Nanobody substitutions against Methyltransferase type 11

The target is Methyltransferase type 11, modelled as the 68-residue stretch below, which may be a single domain of the protein.

Target sequence: MVEIFKTDISTEKEAKKVKRKLENLFPDYKINFDLEDCDNILRLENNYIDISLVISVLTEHKIEWLGD

Starting nanobody, numbered sequentially from its first residue: QVQLVESGGGLVQTGGSLRLSCAASGRTFSISGMGWFRQAPGKEREFVSSILVSSGRTFYANSVKGRFTISRDNAKNTVYLQMNSLKAEDTAVYYCAAWELDYGYGRLVIKDNYWGQGTQVTVSS

The predicted pose of the binder on its target:
């Protein structure tokens, strides 16, 4: 299962911080940023992904779940 | 459009308990979730706990699981964080947060988020 988010996380420094926070909470998720994409893409991969909990963790950022 | 006011912080000994409150006021009908974050000196703000308004589902950071309990009073638009078995590493400023989600056309976006001013929790030995 792969879930894609548009984000306002536009720097490598901030992306590394967010990745670290997500890894601590979701140790089984595969977590990657694509900052070369103009939408600053966050990609999550796992057997199950809890969208509502991901959003609650990332509330200090502007994110949009691309649910298809 | 939403104001969040935290209370209940203070000084407590290791092993003690505190209960934090966060009262939401204003246009609260559209809040989708509320939660607690904390920031210790020299560290980044970290997620502590959250509760989803419509389902009542809760989530906890691993470092507080089993010790902290989040709950919500629907009638008062107030969330609580019951903190038991407090440790020195729980010392931080605790922030309440609330967020609104926009659902449309298979998309989910954070429409708005809100933060309180924070309440200090100090755990001493």
């Amino acid at each position: 299962m792969v879930e894609i988010f548009k984000t306002d996380i536009s720097t490598e420094k901030e992306a590394k911080k967010v990745k670290r926070k997500l890894e601590n909470l979701f140790p089984d998720y595969k977590i990657n940023f694509d900052l070369e994409d103009c939408d600053n893409i966050l990609r999550l991969e796992n057997n199950y992904i809890d969208i509502s909990l991901v959003i609650s963790v990332l509330t200090e950022h502007k994110i949009e779940w691309l649910g298809d | 459009q939403v104001q969040l006011v935290e209370s209940g912080g203070g000084l407590v000994q290791t092993g003690g308990s505190l209960r934090l409150s966060c009262a939401a006021s204003g246009r609260t009908f559209s809040i989708s979730g509320m939660g607690w974050f904390r920031q210790a000196p020299g560290k980044e703000r970290e997620f502590v706990s959250s509760i989803l308004v419509s389902s009542g589902r809760t989530f906890y950071a691993n470092s507080v699981k089993g010790r902290f309990t989040i709950s919500r009073d629907n009638a008062k638009n107030t969330v609580y964080l019951q903190m038991n078995s407090l440790k020195a590493e729980d010392t931080a400023v605790y922030y309440c947060a609330a967020w609104e989600l926009d659902y449309g056309y298979g998309r989910l976006v954070i429409k708005d988020n809100y933060w309180g001013q924070g309440t200090q929790v100090t755990v001493s030995s």

All structures and binding outcomes on this page were computed by a model; none was measured in a laboratory.

Round 1 combined I110R and N113D, both in CDR3. The predicted affinity of the double variant, set against the parent sequence, came out behind, so the parent was kept. In the parent, the binder's Ile110 packed against target residues Ile55 and Ile63 and paired backbone to backbone with Ile63, while the side chain of Asn113 hydrogen-bonded to the backbone of Thr59. The model could not place either new residue reliably. A likely problem was the charge that arginine brought to a greasy contact, though the two substitutions were not separated.

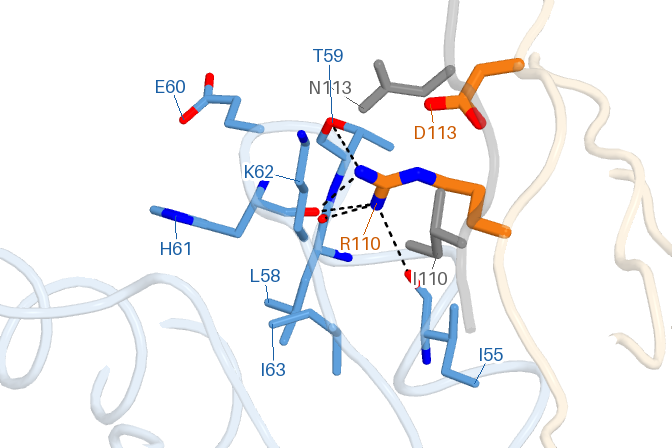
Close-up of I110R and N113D near target residues Ile55, Thr59 and Ile63, with the old side chains in gray, the new ones in orange and the target's residues in blue. Throughout, dashed lines are the polar contacts of just the one model drawn; the discussion ignores those that don't recur across predictions.

Round 2 combined L108Y and N113Y, again in CDR3. It seemed from the prediction that the pair, when placed in the parent sequence, was unfavorable to binding, and it was dropped. Leu108 had packed on the target's Ile55 and Trp65 and shared a backbone-to-backbone hydrogen bond with Trp65; Asn113 had its bond to the backbone of Thr59. Neither tyrosine was placed with confidence. Tyrosine is bulkier than leucine or asparagine, so lack of room may have been the trouble.

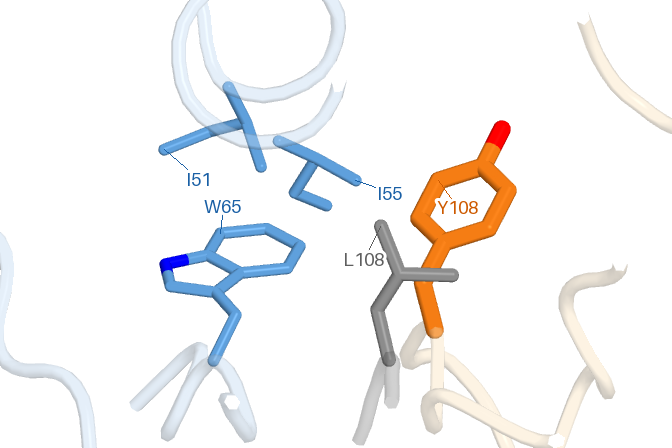
Close-up of L108Y, laid onto the earlier design's pose, near target residues Ile51, Ile55 and Trp65.

Round 3 combined L108I and V109T, neighbors in CDR3. The variant was annotated as probably a better binder than the parent sequence, and it became the new parent. Ile108 kept both the packing on Ile55 and Trp65 and the backbone pairing with Trp65, and Thr109 still lay against Glu64, as Val109 had. Elsewhere, the binder's Phe37 gained a contact with Thr59 and Leu52 lost one with Ser52. These small shifts do not explain the predicted gain, and the credit cannot be divided between the two substitutions.

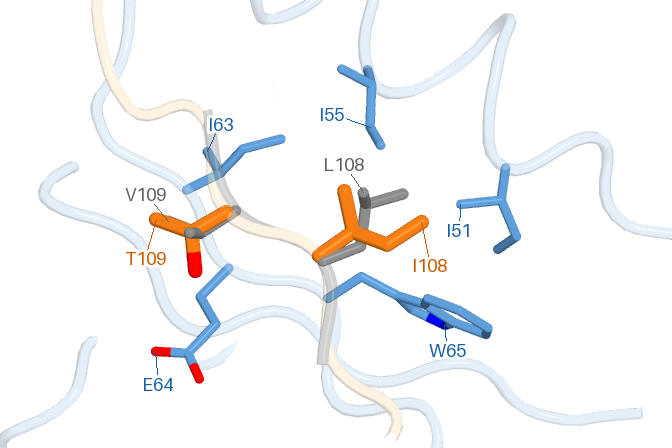
Close-up of L108I and V109T near target residues Ile55, Glu64 and Trp65.

Round 4 combined R107L and I108V in the same CDR3 stretch. In this binder, the pair was predicted to reduce binding by a large margin, and the parent sequence stayed. Arg107 had formed a salt bridge with the target's Glu64 and packed on Leu66, despite sitting close to the like-charged Lys6. Ile108 had covered Ile55 and Trp65. No trustworthy position was found for either replacement. Leucine cannot form a salt bridge, which probably hurt beside Glu64, but the part played by I108V remains unknown.

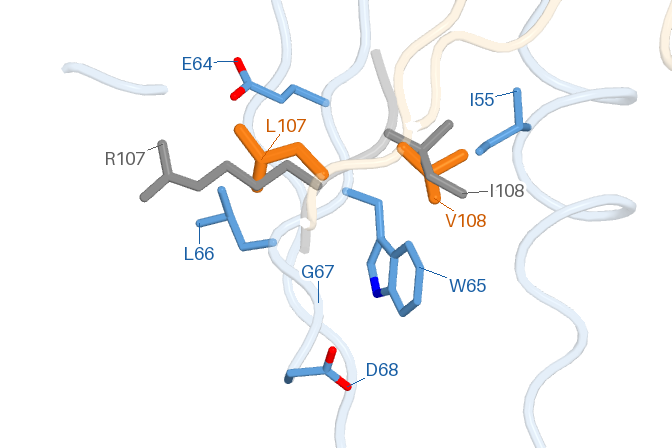
Close-up of R107L and I108V near target residues Ile55, Glu64, Trp65 and Leu66.

Round 5 combined S50G in CDR2 with G106L in CDR3. With both installed, the binder was expected to prove a far inferior one, and the parent sequence was retained. Ser50 had hydrogen-bonded to the target's Ser56, and Gly106 had paired backbone to backbone with Gly67. The model was unsure where either new residue would sit. Glycine has no side chain with which to replace the serine's hydrogen bond, which may account for part of the loss; the rest could lie with the leucine.

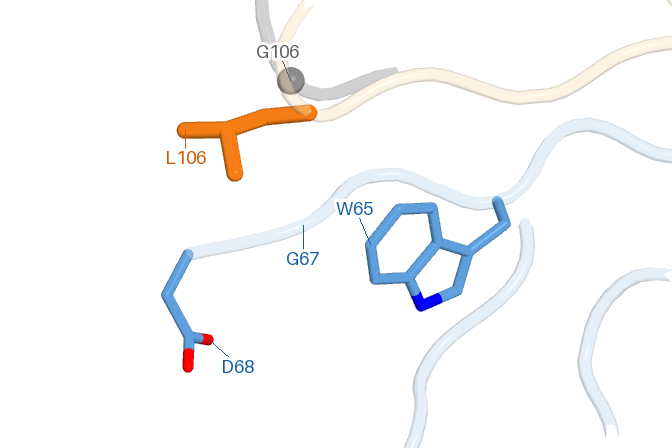
Close-up of G106L near target residues Trp65, Gly67 and Asp68.

Round 6 combined R107H and I108T. The predicted affinity of this variant, set against the parent sequence, came out behind, and it was not carried forward. His107 replaced the salt bridge to Glu64 with a hydrogen bond and some packing on the same residue, and gave up the contact with Leu66. Thr108 kept the backbone pairing with Trp65 but no longer reached Ile55. Losing arginine's full positive charge beside Glu64 was one plausible cause, although the shorter, more polar threonine changed at the same time.

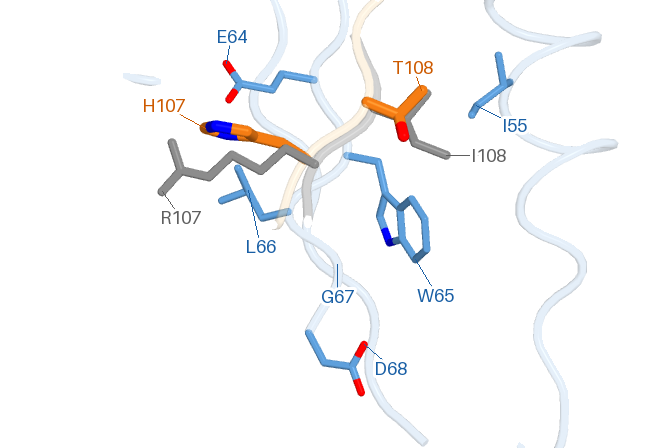
Close-up of R107H and I108T near target residues Ile55, Glu64, Trp65 and Leu66.

Round 7 tested a single substitution, G106N, in CDR3. It seemed from the prediction that G106N, when placed in the parent sequence, was favorable to binding, and the variant became the new parent. The backbone pairing with the target's Gly67 survived. Asn106 also packed on Gly67 and Asp68, and its side chain hydrogen-bonded to the backbone of Asp68. Glycine has no side chain to offer such contacts, so the added polar group probably drove the gain.

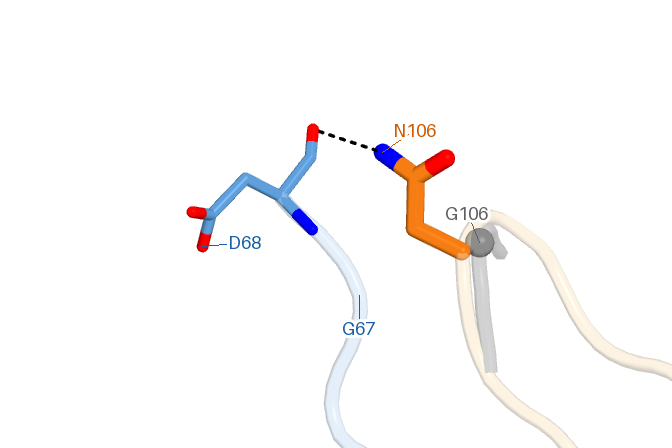
Close-up of G106N near target residues Gly67 and Asp68.

Round 8 combined R57E in CDR2 with I110L in CDR3. The variant was annotated as probably a much worse binder than the parent sequence, which was kept. Arg57 had formed a salt bridge with the target's Asp50; Glu57 placed a second negative charge there instead, and repulsion is a likely reason for the drop. Leu110 held its packing on Ile55 and Thr59 and its backbone bond to Ile63, but not its side-chain contact with Ile63. Ser50 also lost its hydrogen bond to Ser56.

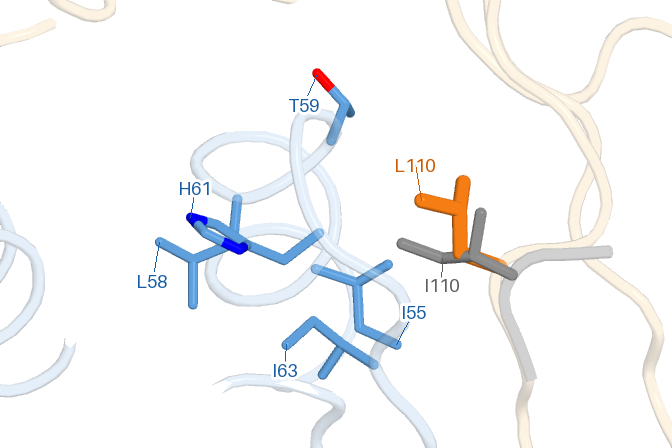
Close-up of I110L near target residues Ile55, Thr59 and Ile63.

Round 9 tested Y103R, in CDR3. In this binder, the substitution was predicted not to alter binding appreciably, and the parent sequence, with Tyr103, stayed in use. Neither the tyrosine nor the arginine had a steady contact with the target, which fits the flat result. The one change noted was at another position, where Leu52 came to pack on Ser52.

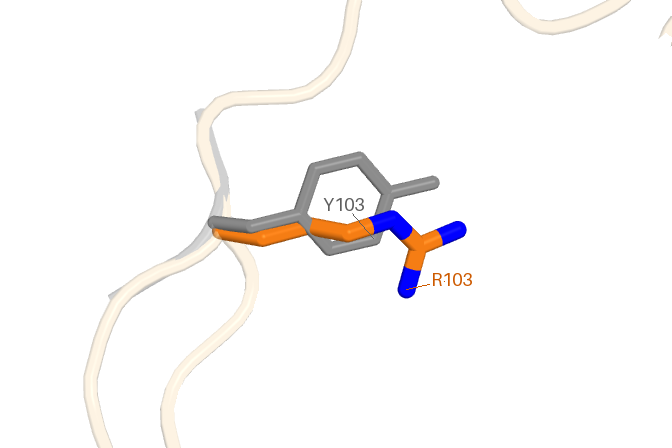
Close-up of Y103R, with no target residue close enough to be drawn.

Round 10 combined I108L and I110T. With both installed, the binder was expected to prove an inferior one, and the parent sequence was kept. Leu108 preserved the contacts with Ile55 and Trp65, including the backbone pairing. Thr110 kept only its backbone bond to Ile63, whereas Ile110 had also packed on Ile55, Thr59 and Ile63. Threonine is smaller and more polar than isoleucine, so the missing greasy packing was the likelier cause, though the pair was never split.

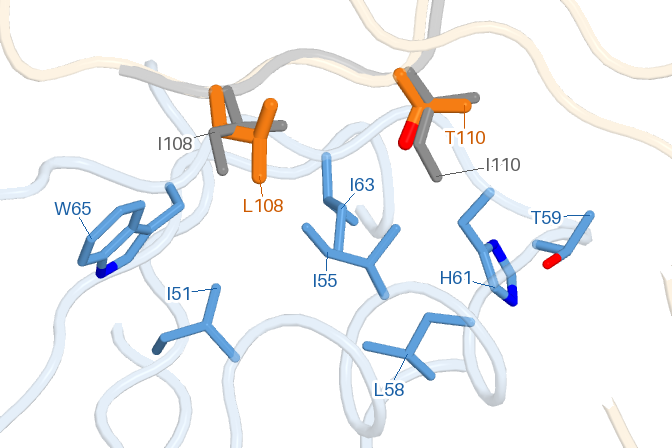
Close-up of I108L and I110T near target residues Ile55, Thr59, Ile63 and Trp65.

Round 11 tested R107Y alone. The predicted affinity of the R107Y variant, set against the parent sequence, came out behind, and the arginine was retained. Tyr107 packed on Glu64 but gave up both the salt bridge to it and the contact with Leu66. Thr109 gained a side-chain hydrogen bond to the backbone of Ile63, while Asn106 no longer packed on Asp68. An uncharged ring probably could not make up for a positive charge facing Glu64.

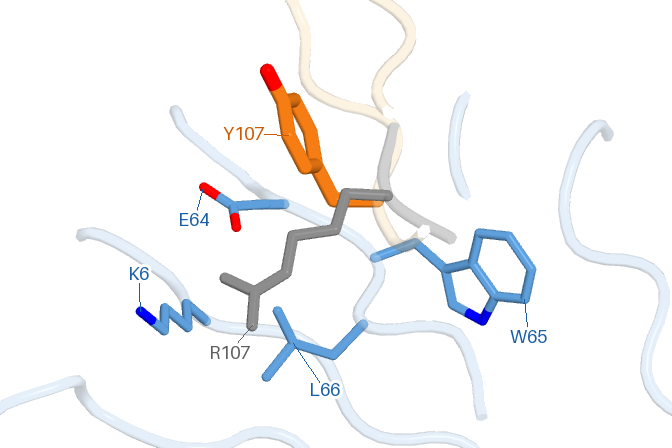
Close-up of R107Y near target residues Lys6, Glu64 and Leu66.

Round 12 combined the same R107Y with T109L. It seemed from the prediction that the pair, when placed in the parent sequence, was strongly unfavorable to binding, and it was set aside. The drop was larger than for R107Y alone on the same parent, so adding T109L appeared to make matters worse. The model had no settled position for either side chain. Leucine is greasier than threonine and cannot hydrogen-bond through its side chain, which may have suited the charged Glu64 poorly.

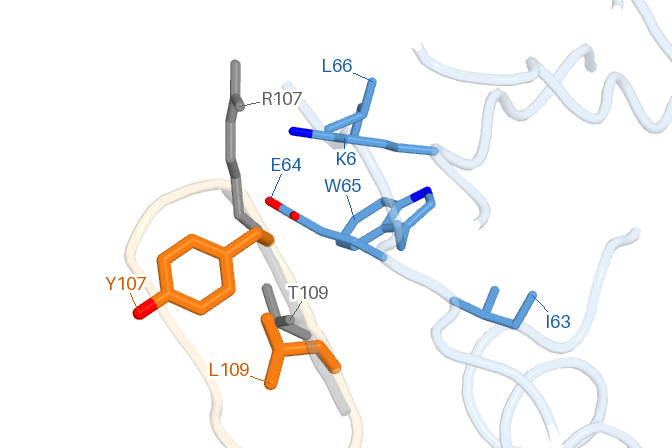
Close-up of R107Y and T109L near target residues Ile63, Glu64 and Leu66.

Round 13 tested W99N, in CDR3. The variant was annotated as probably a much worse binder than the parent sequence, and Trp99 was kept. The tryptophan had packed on the target's Ser56 and Thr59. Asn99 formed a hydrogen bond to Thr59 but lost the packing, and the framework residue Phe47 also lost its contacts with Leu53 and Ser56. Asparagine is far smaller than tryptophan, so one polar bond probably did not repay the lost surface.

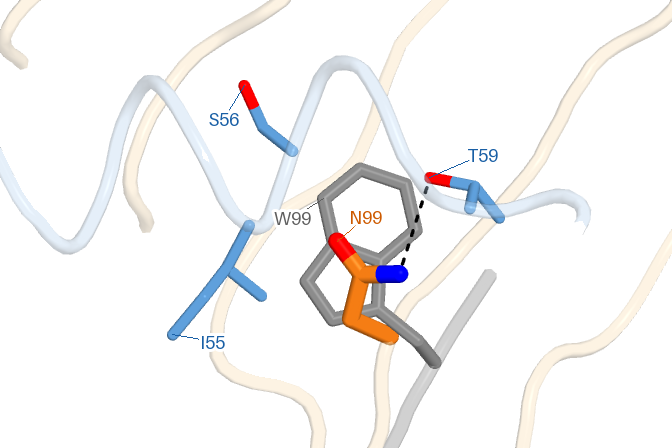
Close-up of W99N near target residues Ile55, Ser56 and Thr59.

Round 14 tested R57H, in CDR2. In this binder, R57H was predicted to reduce binding, and the parent sequence stayed. Arg57 had its salt bridge with the target's Asp50, while His57 made no steady contact with the target at all. Histidine is mostly uncharged at neutral pH, so the loss of that charge pairing is the simplest explanation.

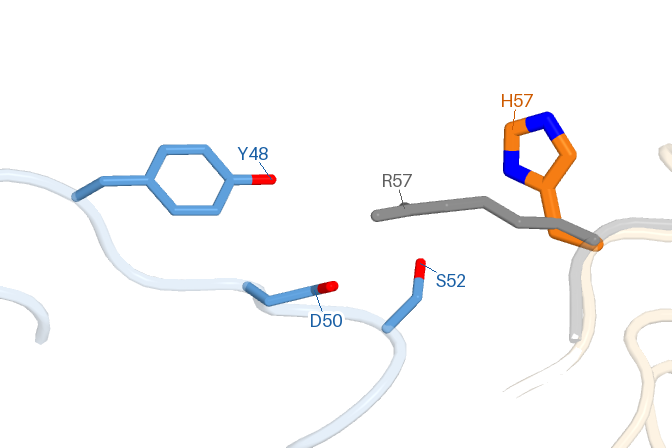
Close-up of R57H near target residues Tyr48, Asp50 and Ser52.

Round 15 tested N113T, near the end of CDR3. With N113T installed, the binder was expected to prove a superior one, and the variant became the new parent. Thr113 kept the side-chain hydrogen bond to the backbone of the target's Thr59 and also packed on that residue. Threonine carries both a hydroxyl and a methyl group, which may be why it could do both jobs.

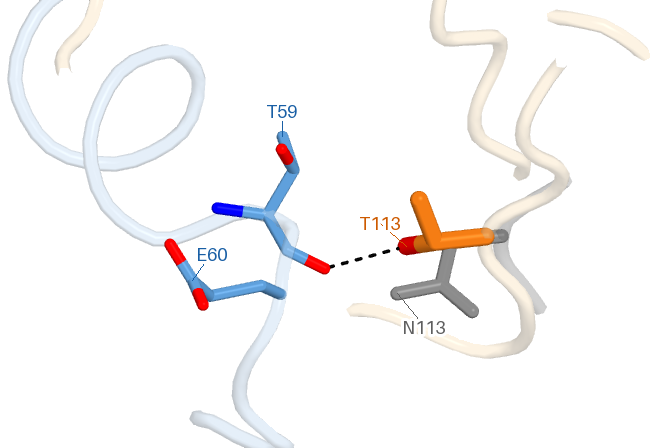
Close-up of N113T near target residues Thr59 and Glu60.

Round 16 combined R57K with W99M. The predicted affinity of the double variant, set against the parent sequence, came out far behind, and neither substitution was kept. Lys57 retained the salt bridge with Asp50 and added a hydrogen bond to Tyr48 and packing on Leu53. Met99 packed on Ile55 and Ser56 but left Thr59, and Leu101 lost its contact with Ile55. The loss of tryptophan's broad aromatic surface may have mattered, but the contacts do not account for so large a drop.

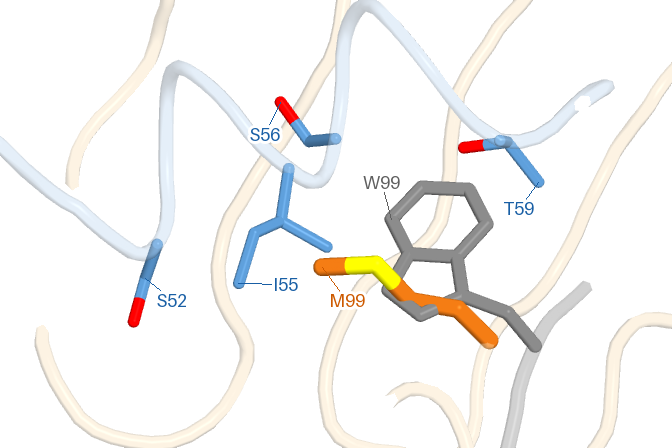
Close-up of W99M near target residues Ile55, Ser56 and Thr59.

Round 17 tested I110L alone. It seemed from the prediction that I110L, when placed in the parent sequence, was unfavorable to binding, and Ile110 was kept. Leu110 still packed on Thr59 and Ile63 and held the backbone bond to Ile63, but it no longer touched Ile55, and nor did Leu101. Thr109 gained a hydrogen bond to Glu64. Leucine is the same size as isoleucine but differently shaped, and the thinner cover over Ile55 may explain the drop.

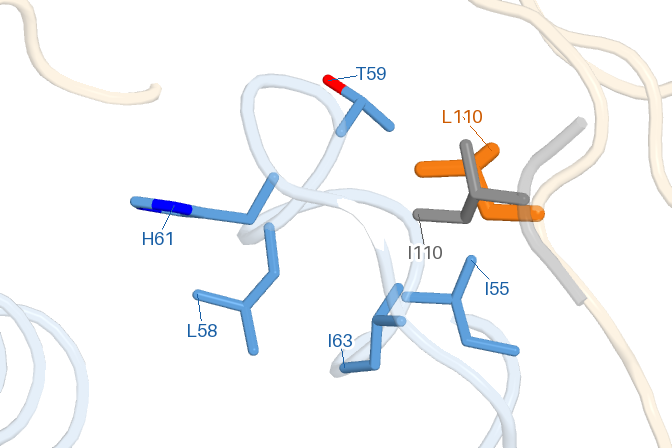
Close-up of I110L near target residues Ile55, Thr59 and Ile63.

Round 18 combined I110L with F59L, in CDR2. The variant was annotated as probably a better binder than the parent sequence, and it became the new parent. Leu59 packed on the target's Leu25, Phe26 and Leu53, where Phe59 had covered Ser52 and Leu53. Leu110 now touched Ile55, Thr59 and Ile63, and Leu52 gained contacts with Ser52 and Leu53, although Phe47 lost some packing. Since I110L alone had fared worse on the same parent, the gain depended on F59L being present. Leucine is smaller than phenylalanine and may have let this greasy patch settle differently, but F59L was never tested by itself.

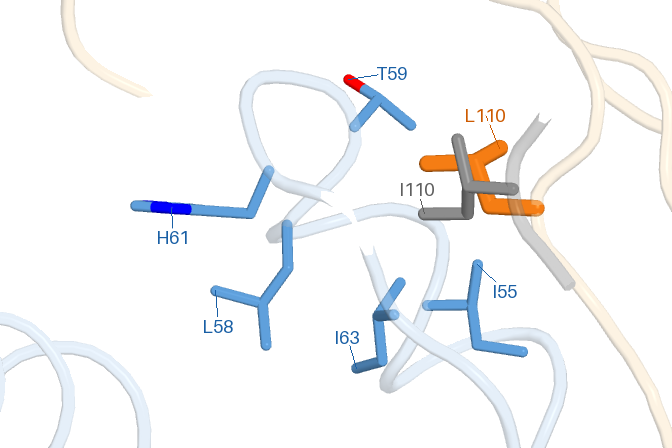
Close-up of I110L, from the variant that also carries F59L, near target residues Ile55, Thr59 and Ile63.

The overall best design was the one from round 18, which carried F59L, G106N, L108I, V109T, I110L and N113T relative to the start. It was predicted to bind far better than the starting nanobody.

Final nanobody: QVQLVESGGGLVQTGGSLRLSCAASGRTFSISGMGWFRQAPGKEREFVSSILVSSGRTLYANSVKGRFTISRDNAKNTVYLQMNSLKAEDTAVYYCAAWELDYGYNRITLKDTYWGQGTQVTVSS

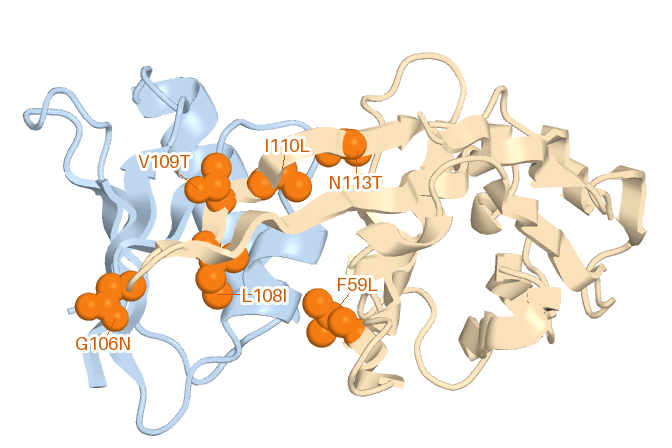
The whole final complex, with the target in pale blue, the binder in pale orange and the side chains that differ from the start shown as orange spheres.

Taken together, the predictions favored a binder whose CDR3 lies along the target's strand from Ile63 to Leu66, with CDR2 and Trp99 covering the neighboring helix. Position 110 called for a greasy side chain over Ile55 and Ile63: arginine and threonine appeared only in losing pairs, and leucine helped only alongside Leu59. Position 108 also sat in a greasy spot, by Trp65. Isoleucine was the residue kept there, but no substitution at 108 was ever tested alone.

Charge mattered at two places. Arginine at 107, facing Glu64, outperformed tyrosine directly, and leucine and histidine lost in pairs. Arginine at 57, facing Asp50, outperformed histidine directly; glutamate lost in a pair, and lysine remains unresolved because it was tried only with W99M. Position 99 favored a large aromatic side chain, with asparagine a clear loss and methionine a loss only in combination.

Small polar side chains suited the edges. Asparagine at 106 reached Asp68, and threonine at 113 both bonded to and packed on Thr59. Threonine at 109, beside Glu64, was part of a favorable pair, while leucine there seemed to deepen a loss. Ser50, with its bond to Ser56, looks worth keeping, though its only replacement was tested together with G106L. Position 103 offered little leverage. The main things to avoid were a negative charge near Asp50, the loss of positive charge near Glu64, and polar or charged groups over the Ile55 and Ile63 patch.